Helices and loops that mix nonpolar side chains with acidic and polar ones pose a chemical problem: a binder must cover the greasy groups without stranding the polar ones away from water. Such a site, on the fungal N-acetylglucosamine-induced protein 1, was the target for a series of nanobody variants. All structures and binding outcomes were predicted, not measured.

Target sequence: MSINDGPSSTSSSSQREDEDTALPYWQVNVPAAQRTATCPDFLADVNDKSKRILSTPDGGYKRLSWADVKSVVAENRLDAFQRVPSDLRRYLQYVFEIKRRHGSVMEFVLRERIRWGKGEMKPRGRRPFEDASDIRILYNDWPYGIDEGIVHLVVWTKFDLAEDPSTGDLTDEARRQIDDYVRTVFGSGGEDVAWFKNWKSLKSVEAVEHFHVLLNRPDLQFVADLTGNDIPMAEKLKHSEVALIE

Starting nanobody: QVQLQESGGGLVQAGGSLRLSCTTSGPFFIFLGFSWFRQAPGEEREFVGAITSSGDTTDYADSVKGRFTISRDNAKNTFYLQMNSLKTEDTAVYYCAAGAGPLRRENAERRAKLWGQGTQVTVSS

The two are predicted to dock like this:
């Protein structure tokens, strides 16, 4: 993919132009001693949205507030969610390494995060939300750029969450089922809960059904209890070497 | 909305047995942990025991351990308290409570969002 898609500026502000064009997107949030002259393989084929995000210094990035999150979800503007630039870089590197070593991100997630074996993918319940073994609640490994007091969870399901083929959105029945479940399990904090299901085109992991839950400043022990003391991969990698991936 | 209903209370002689039941309507039973509390006249409500939503883990107050058994039947949406070797000190109103997440003695009251109205257990000497 080309990295030179945008038009250049002919502005007279040389200092601003030097800053705007001084670093390619793969160098912006990288310490000078670690920068590479050529684009690393894990960033070679990223899309234009990712290039814009990677070109933003972390200090210039504004995390979404809880009010912003609620607005994005309520208005179904799910493509407004994005990761902090340096987190996006780490996420892309992580995904690249998983694909290289294991061939399939989905199979890795099933084995290492969800821990559903291939023979365990069939739901035990006859209907959605009927059997607790059909659901796994985990941290999102690579959360969006949201306020640090917001916890980002993924609820994985063995059962389908029905979508209307004409719109690609959840059916009214599926939406009600998720809403009832979320209110029952997470709603202890009232209006401090939001949930959404990514559109088919926005999903990072399409093979396993899931939806997202965002909690505003929850009781962290409650989250630990629900997730079985889960720790997201982004957090593990901050304190550990790449060996955790292997 | 979802409600809890206790049953099975009554009068029993010391040394006897009694089984309390707690039922709920709706599909939420399998996602809830359940606990029993009791309150004697003039005393604060105290934890009796709890069971996780999976049924794998139970927790009991020291005063009832070995005498009381908690179980659940997900097919019947029912949560049970089997009380054996009853003592006069067990006389109280017994309350069923439910909340999300694993319930244990240290968190059950705080996490309970659903409560029954209580059932009286009276143990005579």

Residues were numbered sequentially along each chain, not by an antibody scheme. Each trial mutated the best binder so far, termed the reference.

Trial 1 made R104→Y in CDR3. The arginine's partners were unknown, because the starting nanobody could not be placed reliably on the target. The mutant was predicted to bind less readily and was dropped. Its placement was also uncertain, leaving the loss unexplained.

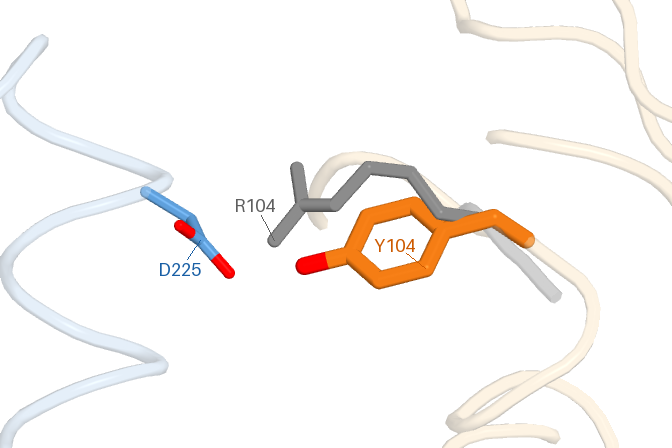
R104→Y near target D225, with the old side chain gray, the new one orange and target residues blue. Only one of the repeated predictions is pictured each time, with dashes for its possible hydrogen bonds; a bond that most other predictions lack is treated as absent in the text.

Trial 2 combined F28→L and F31→T, replacing two CDR1 rings whose contacts were likewise undefined. In this variant, modelled binding was weaker than in the reference, which was retained. No dependable pose emerged. Lost aromatic surface may have mattered, but the mutations were not separated.

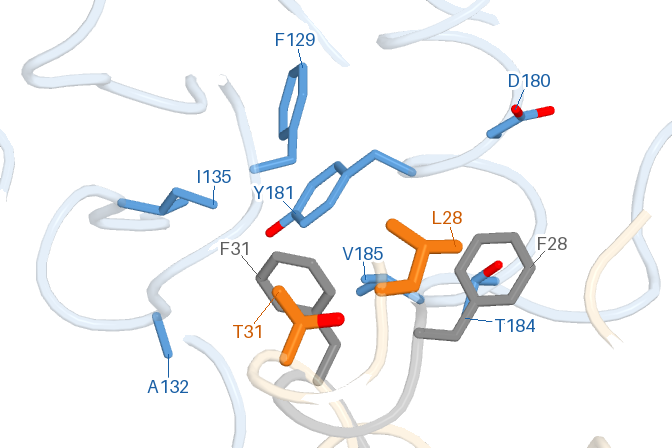
F28→L and F31→T with target F129, A132, I135, D180, Y181, T184 and V185.

Trial 3 made G101→M at a CDR3 glycine with no assignable partners. The mutation produced a large predicted gain in binding and was carried forward. The complex became well defined, with the methionine lying against target F222, D225 and L226. Its flexible, nonpolar side chain probably anchored the loop on this helical patch.

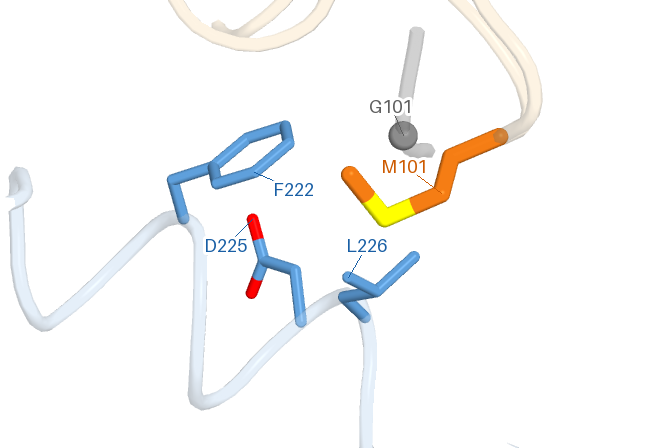
G101→M with target F222, D225 and L226.

Trial 4 made A100→G, removing a CDR3 methyl group that rested on target V185. The binder was now expected to engage the target far less readily, so alanine stayed. The pose became uncertain, suggesting that the methionine-bearing loop needed either the methyl contact or alanine's stiffer backbone.

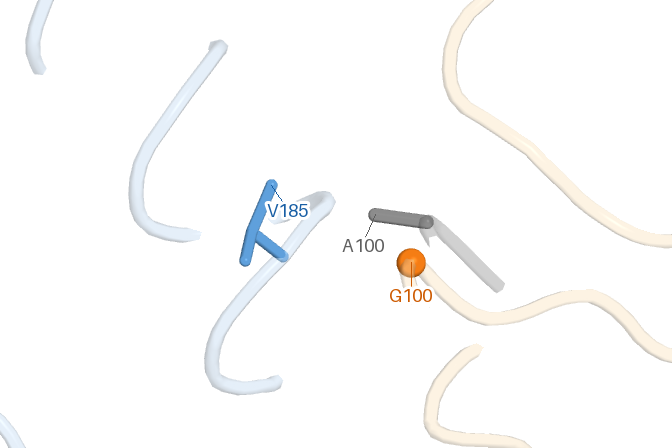
A100→G with target V185.

Trial 5 made F28→W, enlarging a ring that lay against target F129, D180, Y181 and T184. Computed binding was far weaker than in the reference, and the variant was discarded. It had no reliable placement, possibly because the indole was too bulky for the space phenylalanine had occupied.

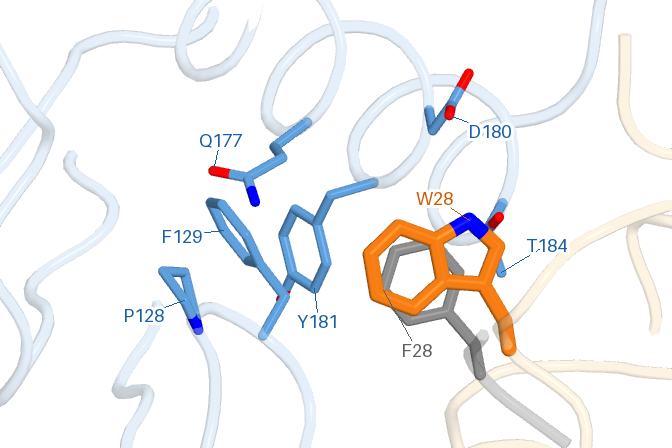
F28→W with target P128, F129, Q177, D180, Y181 and T184.

Trial 6 made I30→S at a CDR1 position that lacked any persistent target contact. Introduced into the reference, it produced a predicted gain and was kept. Serine found no consistent partner either, so contacts did not explain the result. A small polar residue may simply have suited the loop better.

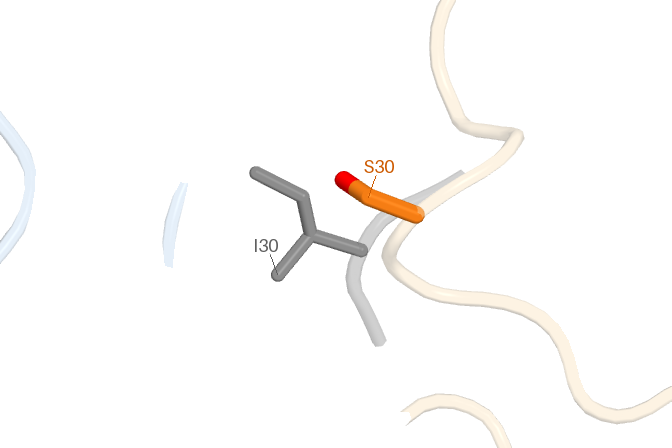
I30→S, with no target residue near enough to be drawn.

Trial 7 repeated A100→G, now alongside binder S30, with the alanine still touching target V185. The binder was predicted to associate far less readily, and the reference stood. The pose again lost definition, so the serine evidently could not compensate.

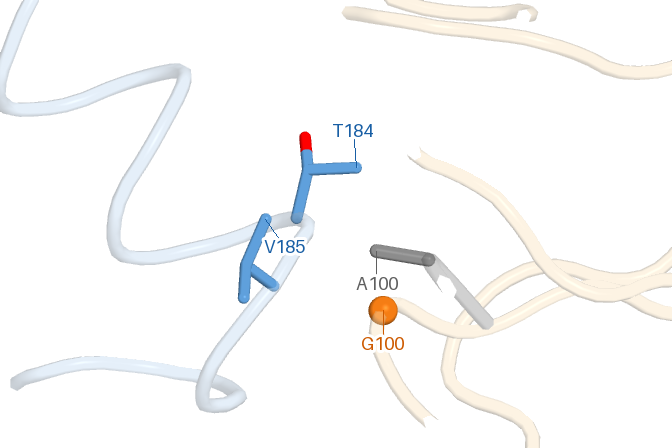
A100→G with target T184 and V185.

Trial 8 paired A100→G with M101→G, removing the side chains that met target V185 and target F222, D225 and L226, respectively. In the double mutant, modelled binding was stronger, and it became the reference. The nanobody shifted: its G100 backbone hydrogen-bonded to target S188, while G101 only grazed target F222 and L226. Binder S30 gained hydrogen bonds to the backbone of target E130 and A132, binder F31 reached target F129, and binder R110 lost its packing against target D219, Q221 and F222. Because A100→G alone had been strongly unfavorable, the positions appeared coupled. Adjacent glycines plausibly allowed a seating that methionine had obstructed.

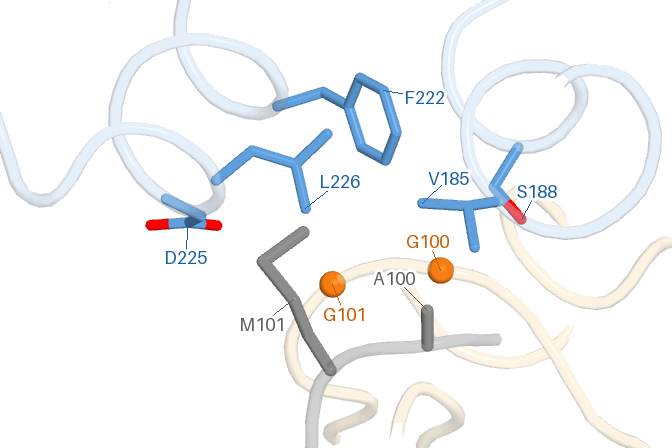
A100→G and M101→G with target V185, S188, F222, D225 and L226.

Trial 9 made F31→I, replacing a ring that contacted target F129, E130, D131, A132, I135 and Y181. This produced essentially no net change in predicted binding and was not adopted. Isoleucine kept only A132 and Y181. New packing of binder P27 on target E130, and of binder K113 on target T184, may have offset the loss.

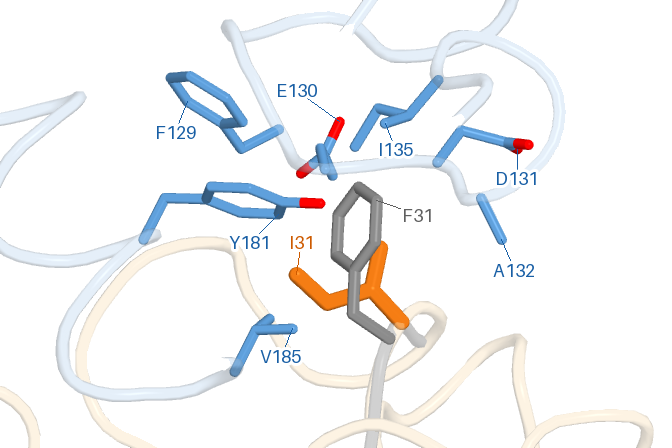
F31→I with target F129, E130, D131, A132, I135, Y181 and V185.

Trial 10 made G100→W at the glycine whose backbone bonded to target S188. The mutant was expected to bind far less readily, so glycine was retained. Tryptophan lay against target T184, V185 and F222 and hydrogen-bonded to the T184 backbone, while binder N107 bonded to target D225. However, the position's S188 bond disappeared, and binder F31, L32 and K113 lost packing on target E130, T184 and G187, respectively. The large ring probably made its contacts at the expense of the surrounding fit.

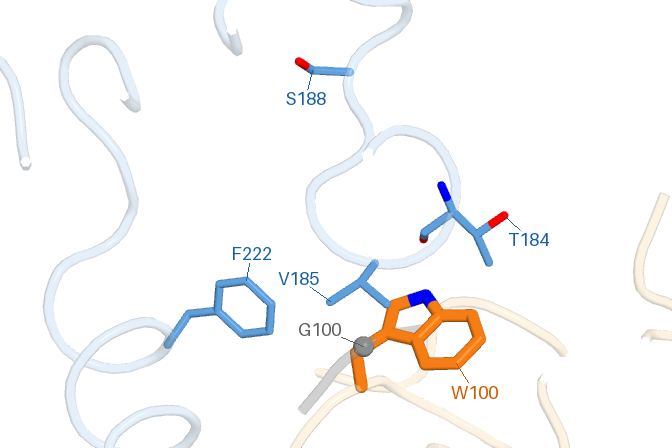
G100→W with target T184, V185, S188 and F222.

Trial 11 combined F31→L with R111→Q. The phenylalanine occupied the patch around target A132 and Y181. The CDR3 arginine formed a salt bridge with target D225, leaned on F222 and made a backbone hydrogen bond to S188. Computed binding was about as strong as in the reference, which remained in place. Leucine retained target F129, A132, I135 and Y181, while glutamine kept F222 and hydrogen-bonded to D219. Added packing of binder P27 on target E130, and of binder K113 on target F186 and F222, perhaps helped balance the missing salt bridge.

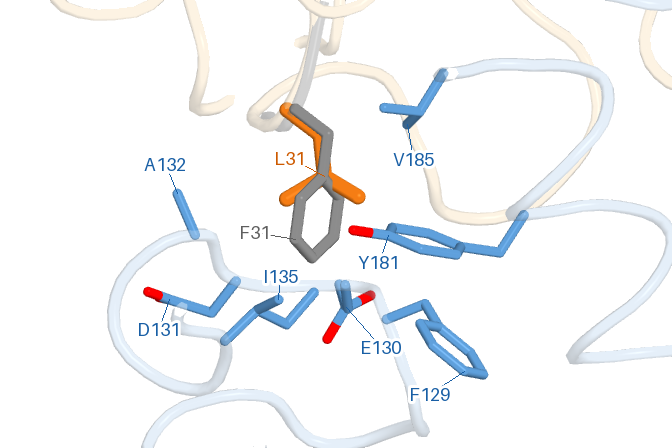
F31→L with target F129, E130, D131, A132, I135, Y181 and V185.

Trial 12 made F28→Y, adding a hydroxyl to the ring beside target F129, D180, Y181 and T184. The mutation left predicted binding about level and was not carried forward. Tyrosine exchanged the T184 contact for a hydrogen bond to the backbone of target Q177, and binder P27 again met target E130. Keeping the six-membered ring probably preserved the fit.

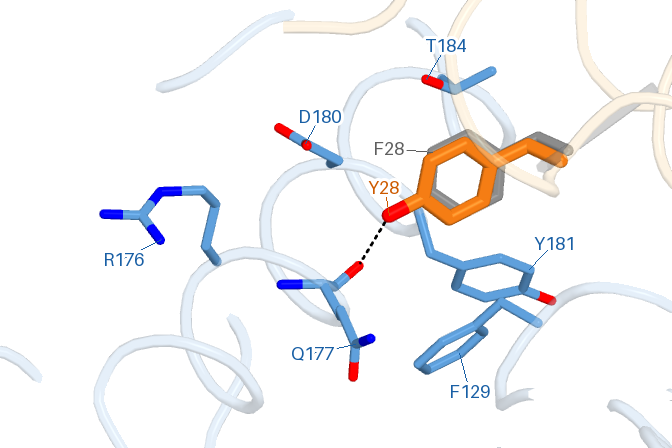
F28→Y with target F129, R176, Q177, D180, Y181 and T184.

Trial 13 made R110→L at a CDR3 arginine salt-bridged to target D219. The binder was predicted to bind much as before, and the reference was unchanged. Leucine merely brushed D219, suggesting that the ion pair had contributed little, as is common where water competes for charges.

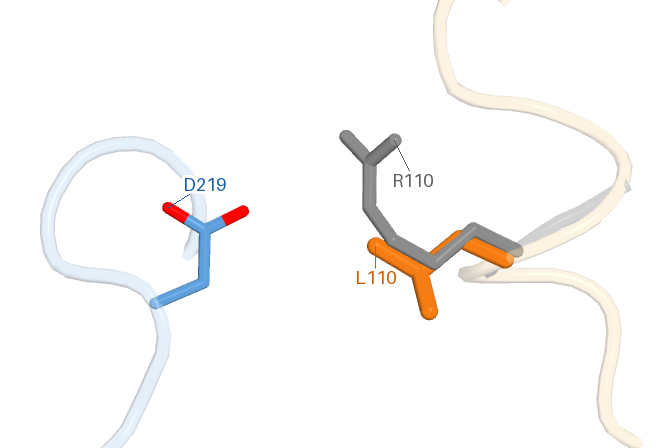
R110→L with target D219.

Trial 14 combined G101→I and P102→H. The glycine had skimmed target F222 and L226, and the proline had rested on target D225. In this variant, modelled binding was far weaker, and neither mutation was kept. No trustworthy pose remained. Branched bulk or loss of proline's constraint could have disrupted the turn, but neither was tested alone.

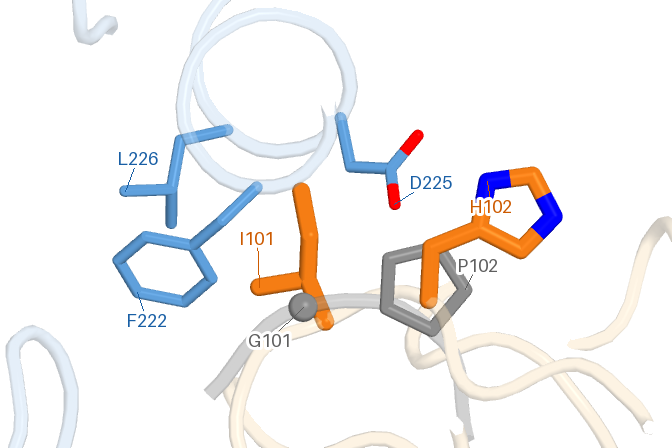
G101→I and P102→H with target F222, D225 and L226.

The best design overall was that of trial 8, which was predicted to bind far better than the start. It differed only by I30→S and A100→G, since position 101 had returned to glycine.

Final nanobody: QVQLQESGGGLVQAGGSLRLSCTTSGPFFSFLGFSWFRQAPGEEREFVGAITSSGDTTDYADSVKGRFTISRDNAKNTFYLQMNSLKTEDTAVYYCAAGGGPLRRENAERRAKLWGQGTQVTVSS

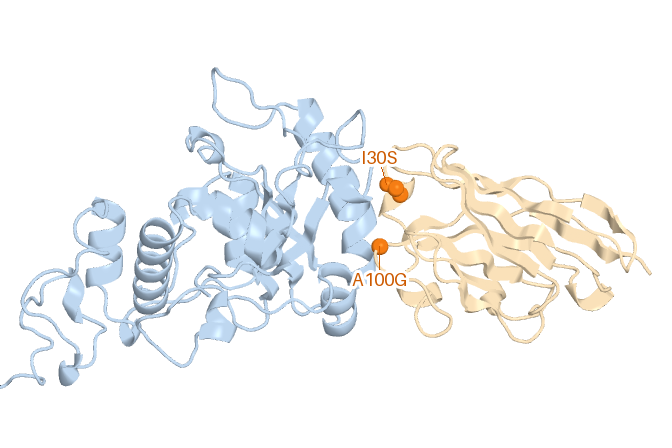
The final complex, with the target pale blue, the binder pale orange and side chains that differ from the start as orange spheres.

In CDR1, the predictions favored phenylalanine or tyrosine at position 28 and a sizeable nonpolar residue at 31, both against target Y181 and its neighbors, with a small hydrogen-bonding serine at 30. In CDR3 they favored glycines at 100 and 101, ahead of P102, bringing the backbone to target S188. Alanine at 100 with methionine at 101 was a weaker alternative. Binder R110, R111 and K113 paired with target D219, D225 and E191, respectively, although R110 appeared replaceable, as did R111 alongside F31→L, and K113 was never varied. The predictions disfavored tryptophan at 28 or 100, glycine at 100 beside methionine at 101, and the pairs F28→L with F31→T and G101→I with P102→H.